# Tuning a minibinder against a DUF2203 protein

A phenylalanine on a loop is the only aromatic residue at the binding site on our target, a DUF2203 family protein from Actinomycetota. Around it, helices, strands and loops offer a mix of greasy and charged side chains.

Target sequence: MRYWTLDEATAALPHVREAVGRIRELVEAMQSSAEPNHAQPSGNGQVPGTRSERSAELETLVGELTDQGIVVRDPARGLIDFPAQSPSGREYLLCWLDGEDAIDWWHWPDAGFAGRTPLTSPPE

Starting binder, 67 residues: RRRLRRRLRRLRQLLENIREAYAGFLSDEEIAEFFASFPEDGTDDDFDEFLVEALRIMRDFYEKYVQ

The two are predicted to dock like this:
């Protein structure tokens, strides 16, 4: 519903990085909860509510991004799309993967991550 | 319960978003089969385990098929 410009997405990126970083930590913690050699910042890692607390926080963070119109494509690796509109009015996605310094890629909805194109060749 | 149905719907949307990003990820049928396995009278604890399983499916896919 909401479309992003490159400038708007770039301005949001520091907030998105922070949220994505925490999402990745939660995903890792949830996948390693049965492995005792992973430390967790809780008073008791064996308490059943600890997994429930992580689940709730993960859902909150993903929901906050989604409520802003940001698409979470891969919460484990931090792949994010920002819906945008080309000069001709076609929908495309500004694409960012955690670890990338800026939003430098886009793709059509049906092209997916593998079909990313550099923004130096912008959508029409 | 209404909250639990919302959580399941959001998780399903997340898996569908992953499929749109990665062509080889779970099909519509595989996603439907995954959610059909959630018990009708499931609890929040059942959902938490279900979420962990979904996250494992995502990780296994990425480690094998996405570099």

All structures and binding effects here come from computer modelling, not measurement. Each trial mutates the running best binder, initially this starting design, and is compared with it.

## Trial 1

What happens to affinity when Asn17→Phe + Glu20→Thr enters the binder's first helix? Predicted affinity falls.

Asn17 rests against target Val71 and makes a backbone hydrogen bond to target Arg73, which also forms a salt bridge with binder Glu20. Phe17 spreads over target Met1, Thr66, Gly69, Ile70 and Val71, but both links to Arg73 disappear, and Thr20 only grazes Met1. The binder shifts, pulling its Leu14 off target Val72 and Pro75. The new greasy contact apparently cannot repay these losses.

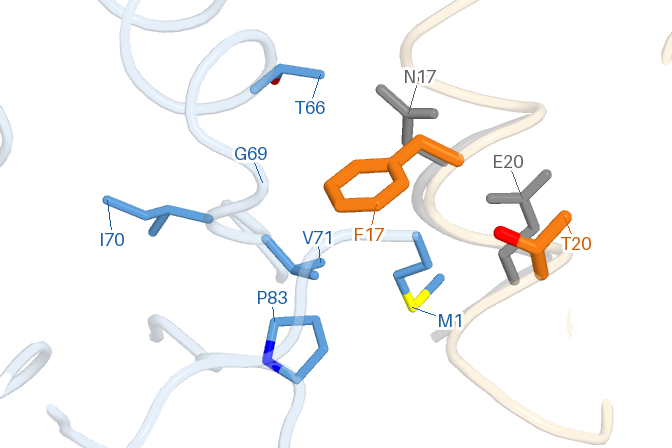
Asn17→Phe + Glu20→Thr near target Met1, Thr66, Ile70 and Val71, with the old binder laid onto the new pose, old side chains gray, new ones orange and target residues blue. Each close-up shows one of several predicted models, with close polar atoms joined by dashes; the text goes by what most predictions agree on, which may be fewer bonds.

## Trial 2

Would you regret ordering Arg7→Lys + Asn17→Gln? Probably; predicted binding gets far worse.

In the first helix, Arg7 forms a salt bridge with target Glu59 and a hydrogen bond with target Ser55. Lysine keeps the charge and glutamine keeps Asn17's amide, yet the model finds no reliable placement for this binder, leaving no new contacts to explain the drop.

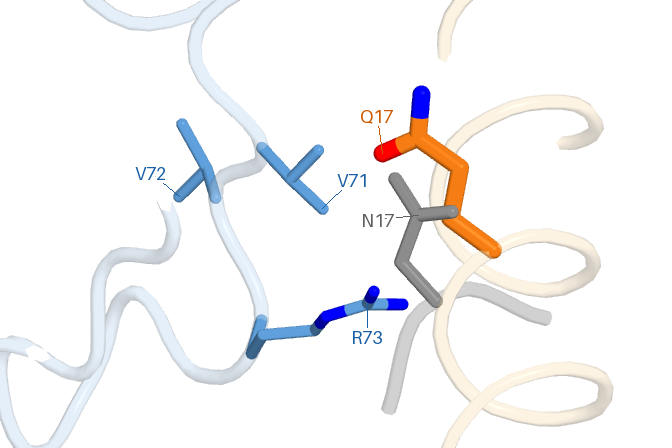
Asn17→Gln beside target Val71, Val72 and Arg73.

## Trial 3

Would Asp48→Gln + Leu55→Phe, in the third helix, count as affinity maturation? No, it sharply erodes predicted affinity.

Asp48 lies against target Arg51 and hydrogen-bonds to target Ser55, while Gln48 meets target Ser52 instead. Leu55 nestles among target Val27, Met30 and Gln31; Phe55 gains target Leu58 but gives up Gln31. Binder Ala21 and Tyr22 also lose target Phe113. The rigid ring may fit poorly, though either mutation could be responsible.

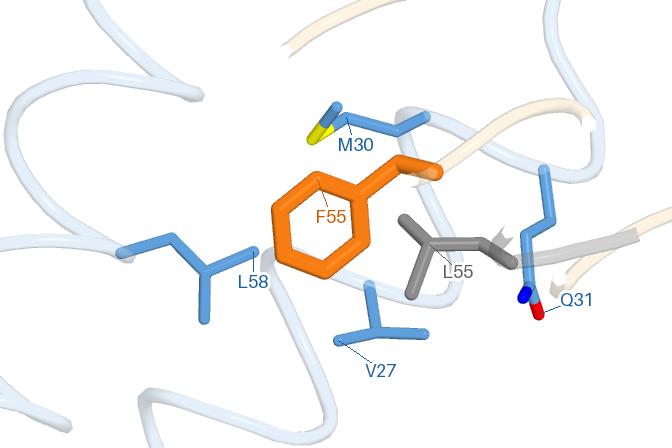
Leu55→Phe among target Val27, Met30, Gln31 and Leu58.

## Trial 4

How would binding shift if the binder took on Arg7→Leu + Arg59→Lys? It is predicted to weaken greatly.

Leu7 still touches target Glu59 but can form neither the salt bridge nor the hydrogen bond to target Ser55. In the third helix, Lys59 leans on target Gln31 just as arginine does. The lost charge pair is a plausible cause, although binder Ala21 also loses its backbone bond to target Phe113.

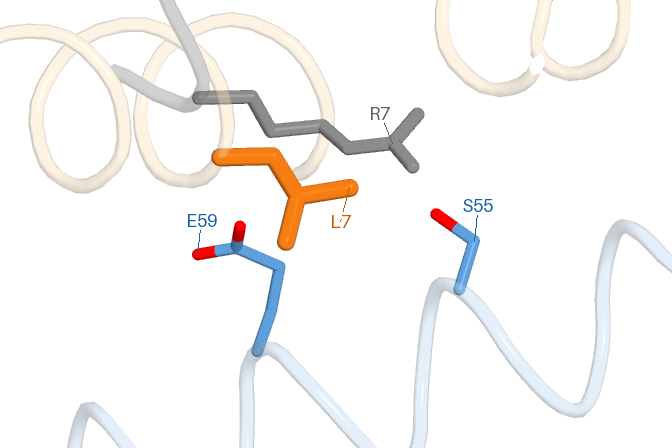
Arg7→Leu near target Ser55 and Glu59.

## Trial 5

How would Arg7→Phe + Arg59→Tyr change the interaction? The model expects a much weaker one.

The rings keep the arginines' neighbors, Phe7 against target Glu59 and Tyr59 against target Gln31, but position 7 again loses its polar bonds. Binder Tyr22 also leaves target Leu79 and Phe113. Bulk seems a poor substitute for charge opposite a glutamate.

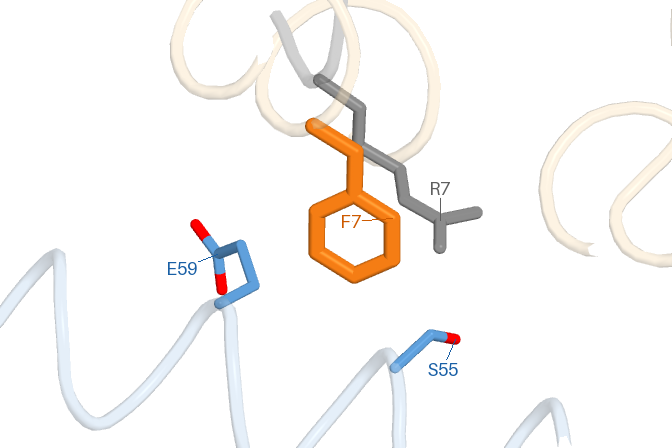
Arg7→Phe near target Ser55 and Glu59.

## Trial 6

Is Leu14→Gly + Tyr62→Phe likely to make the binder stickier? No, it is predicted to be less sticky.

Leu14, in the first helix, covers target Val72 and Pro75. Glycine has no side chain to do this and tends to loosen helices. In the third helix, position 62 trades target Arg77 for target Asp74, while binder Tyr22 loses its hold on Asp74. Both mutations may contribute.

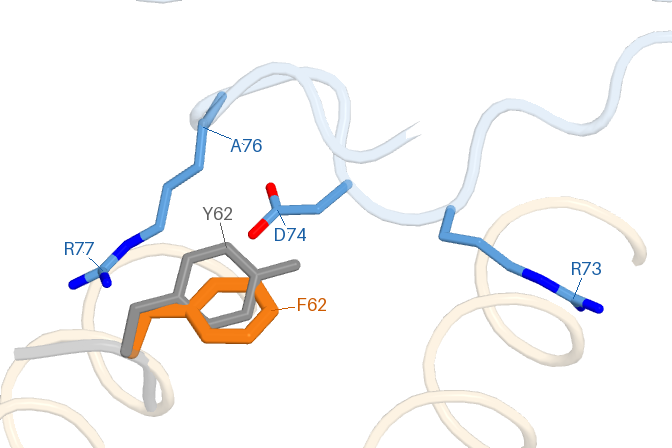
Tyr62→Phe near target Arg73, Asp74, Ala76 and Arg77.

## Trial 7

What happens to affinity with Ile57→Leu + Arg59→Ser? Predicted affinity rises, and this design becomes the running best.

Position 57, in the third helix, makes no lasting target contact with either side chain. Arg59 simply leans on target Gln31, whereas Ser59 hydrogen-bonds to it. A short hydroxyl may suit that amide better, but leucine could also help by favoring the helix. The gain comes despite binder Arg7 losing its bond to target Ser55 and binder Asp48 sitting near the like-charged target Glu59.

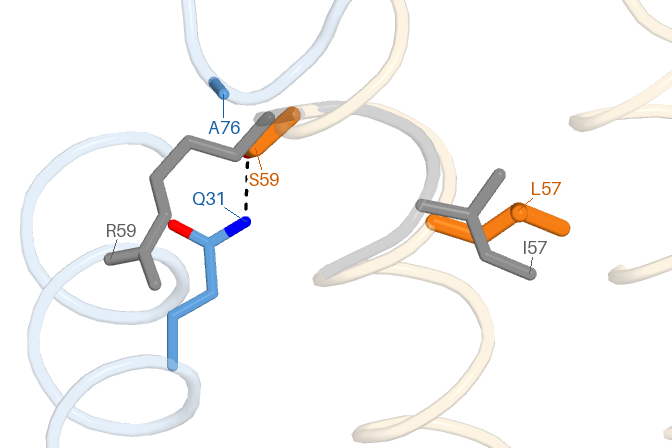
Arg59→Ser + Ile57→Leu with target Gln31 and Ala76.

## Trial 8

Is Asn17→Trp + Asp48→Trp an order you would regret? Probably; modelled binding becomes far worse.

Asn17 sits against target Val71, and Asp48 against target Arg51 and Ser55. With the largest side chain replacing both small polar ones, no trustworthy pose emerges. Crowding is a reasonable guess, but there are no contacts to confirm it.

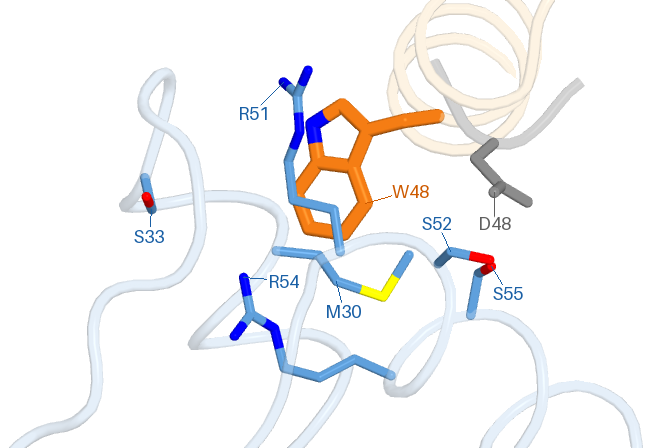
Asp48→Trp near target Met30, Arg51, Ser52 and Ser55.

## Trial 9

Would Arg56→Lys + Tyr62→Arg mature affinity? No, predicted affinity declines.

Arg56, in the third helix, hydrogen-bonds to the backbone of target Gln31 and Ser33, while Lys56 only brushes Gln31. Arg62 stays against target Arg77 and adds a salt bridge to target Asp74. However, binder Ser59 loses its bond to Gln31, and binder Tyr22 leaves target Phe113. The new bridge may be offset by these losses or by placing two arginines together.

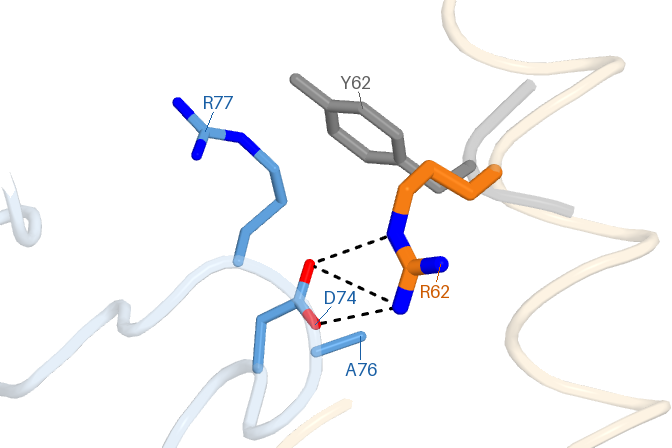
Tyr62→Arg beside target Asp74, Ala76 and Arg77.

## Trial 10

How would binding respond to Leu55→Phe + Met58→Val? It is expected to weaken.

Phe55 keeps target Val27 and Leu58 and reaches target Pro75, but leaves target Met30 and Gln31. Binder Met58, in the same helix, lies against Pro75; the shorter valine loses that contact and only skims target Asp74 and Arg77. As in trial 3, the ring comes with a loss of Gln31 contact, suggesting an awkward shape, though it is never tested alone.

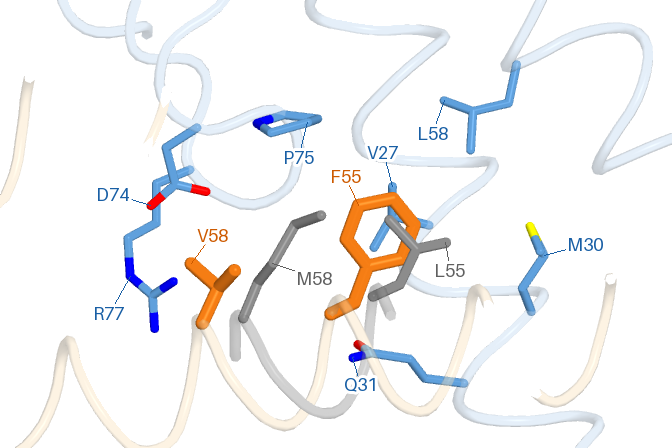
Leu55→Phe + Met58→Val near target Val27, Met30, Gln31, Leu58 and Pro75.

## Trial 11

What would Arg7→Tyr + Glu49→Asp do to the interaction? It would weaken it, the model predicts.

Tyr7 lies against target Ala56 and Glu59 without a salt bridge, though binder Arg6 and Arg10 now pair with Glu59. In the third helix, Asp49 bridges to target Arg51, which Glu49 hardly reaches in the running best. These new charge pairs do not rescue the design, hinting that arginine's placement at position 7 matters.

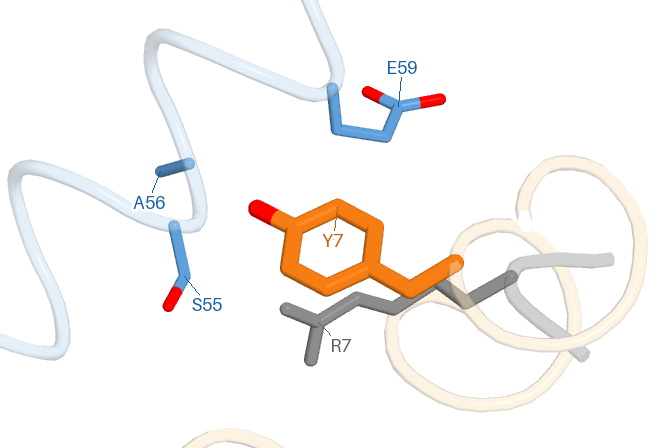
Arg7→Tyr near target Ser55, Ala56 and Glu59.

## Trial 12

Should Arg10→Tyr + Leu14→Gln make the binder stickier? No, it is modelled as far less sticky.

In the first helix, Arg10 only grazes target Gly63, and Tyr10 gains contact with target Val62. But Gln14 scarcely meets target Val72 and Pro75, which leucine covers, and binder Asn17 loses target Val71 and Arg73. Together with trial 6, this suggests the patch needs a hydrophobic partner.

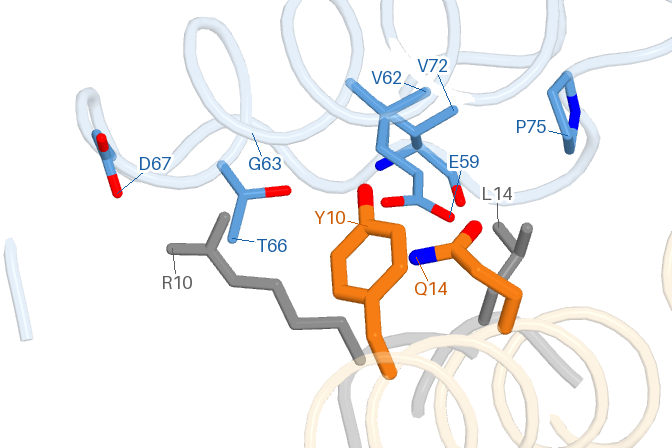
Leu14→Gln + Arg10→Tyr near target Val62, Gly63, Val72 and Pro75.

## Trial 13

What happens to affinity when Glu49→Thr + Leu55→Ser is introduced? Predicted affinity falls steeply.

Thr49 turns a faint contact with target Arg51 into a hydrogen bond. Ser55 keeps target Gln31 but abandons target Val27, Met30 and Leu58, and binder Val52 also leaves Met30. Serine is probably too small and polar for this greasy surface.

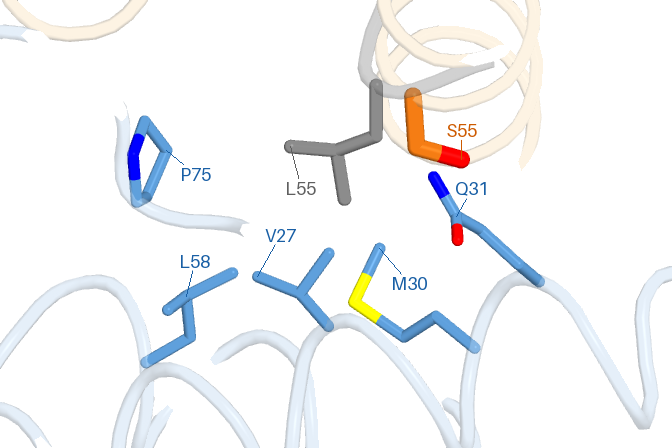
Leu55→Ser among target Val27, Met30, Gln31, Leu58 and Pro75.

## Trial 14

Would ordering Ala21→Gln + Tyr65→Phe be cause for regret? Probably; predicted binding is far worse.

Ala21, in the first helix, tucks against target Arg73 and bonds backbone to backbone with target Phe113. Gln21 hydrogen-bonds to Arg73 but loses the Phe113 link. The pose shifts, breaking binder Glu20's salt bridge to Arg73 and binder Tyr22's hydrogen bond to target Asp74. Position 65 only brushes target Ala114 either way, so lack of room at position 21 is the likelier explanation.

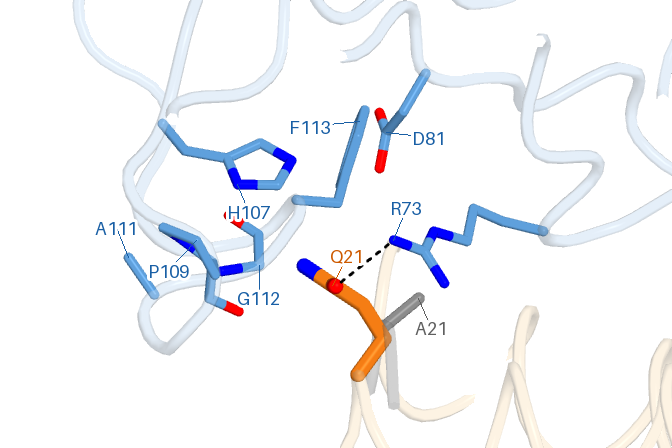
Ala21→Gln near target Arg73, Gly112 and Phe113, with the old binder laid onto the new pose.

## Trial 15

Does Ile18→Phe + Leu26→Pro qualify as affinity maturation? Yes, predicted affinity rises greatly, making this the running best.

Ile18, in the first helix, only skims target Arg73, Asp74 and Pro75, while the larger Phe18 settles against Asp74, perhaps filling a gap. Position 26 lies in a loop and has no steady contact before or after, though proline may stiffen that loop. The trial cannot divide the credit between them.

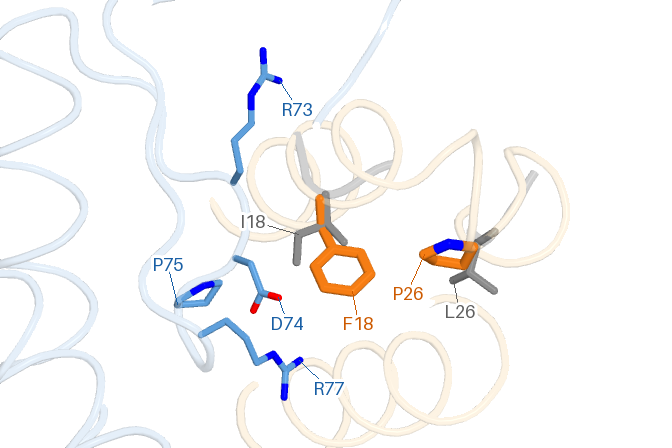
Ile18→Phe + Leu26→Pro with target Arg73, Asp74, Pro75 and Arg77.

## Trial 16

How would binding shift with Glu49→Asp + Leu55→Met? It is predicted to stay about the same, so the running best stands.

Asp49 again turns a slight contact with target Arg51 into a salt bridge, with no net benefit. Met55 keeps target Val27 and Gln31 and trades target Met30 for Pro75. A flexible hydrophobic chain seems able to stand in for leucine.

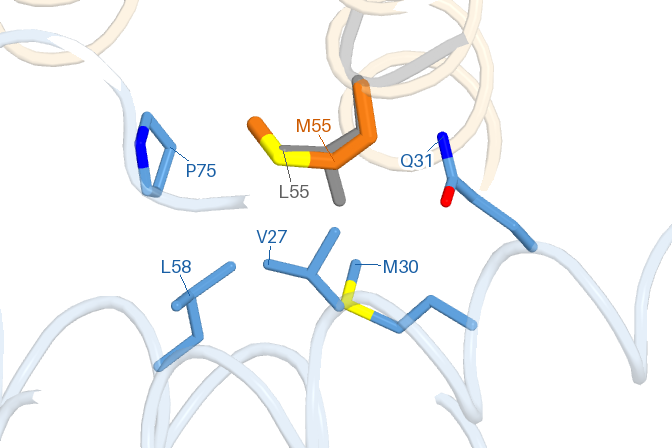
Leu55→Met among target Val27, Met30, Gln31, Leu58 and Pro75.

## Trial 17

How would Asp48→Asn + Arg56→His affect the interaction? The model expects little change, and the pair is not kept.

Asn48 stays against target Arg51 and Ser55, drops target Ser52 and removes the like-charge encounter with target Glu59. His56 rests on target Gln31 in place of arginine's hydrogen bond to that residue's backbone. Either both effects are small or they cancel.

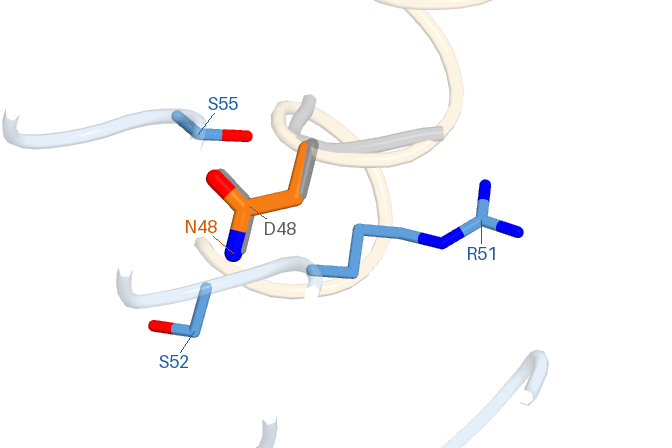
Asp48→Asn beside target Arg51, Ser52 and Ser55.

## Trial 18

Is Glu49→Ser + Tyr62→His likely to make the binder stickier? No, predicted binding is about unchanged, and the running best stays.

Ser49, like the glutamate, hardly reaches target Arg51. His62 lies against target Arg77 as tyrosine does, suggesting that a smaller polar ring can serve here.

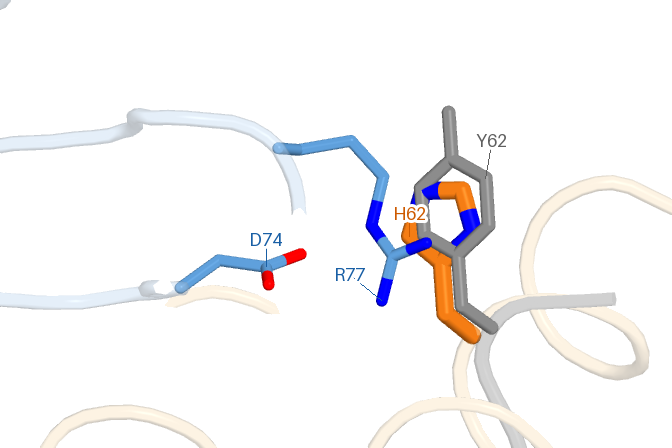
Tyr62→His beside target Asp74 and Arg77.

## The resulting design

The best design overall comes from trial 15 and carries Ile18→Phe + Leu26→Pro + Ile57→Leu + Arg59→Ser. Its interface is confidently modelled, and its predicted binding is far better than that of the starting design.

Final binder: RRRLRRRLRRLRQLLENFREAYAGFPSDEEIAEFFASFPEDGTDDDFDEFLVEALRLMSDFYEKYVQ

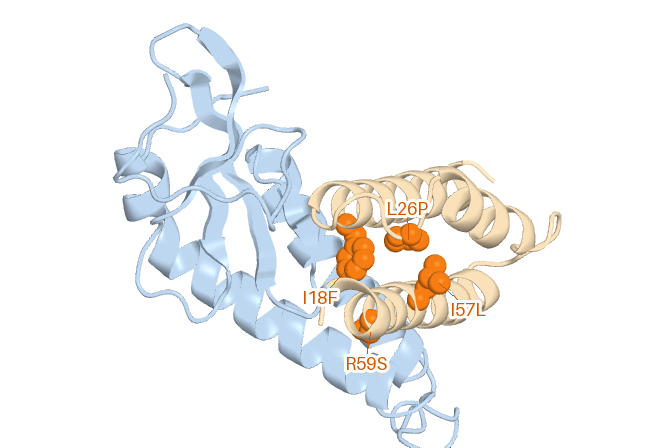
The whole final complex, with the target pale blue, the binder pale orange and side chains that differ from the start as orange spheres.

## What this target wants

Because the mutations come in pairs, preferences at single positions are inferences. Along the binder's first helix, the predictions favor arginine at 7 opposite target Glu59, a hydrophobic leucine at 14 over target Val72 and Pro75, and a compact asparagine at 17. Glu20, a small Ala21 and the adjoining Tyr22 hold target Arg73, Asp74 and Phe113. Phe18 against Asp74, together with Pro26 in the loop, brings the largest predicted gain.

Along the third helix, they favor leucine or methionine at 55, reaching both target Val27 and Gln31, with Leu51 and Val52 covering target Met30 and Met58 on target Pro75. Ser59, introduced with Leu57, offers Gln31 a hydrogen bond. Position 48 accepts aspartate or asparagine, 62 accepts tyrosine or histidine, and 49 appears forgiving.

The predictions argue against replacing Arg7, stripping the hydrophobic side chain from 14, enlarging 17, 21 or 48, or putting phenylalanine or serine at 55. A new salt bridge or hydrogen bond is no guarantee of better predicted binding, especially when existing contacts slip.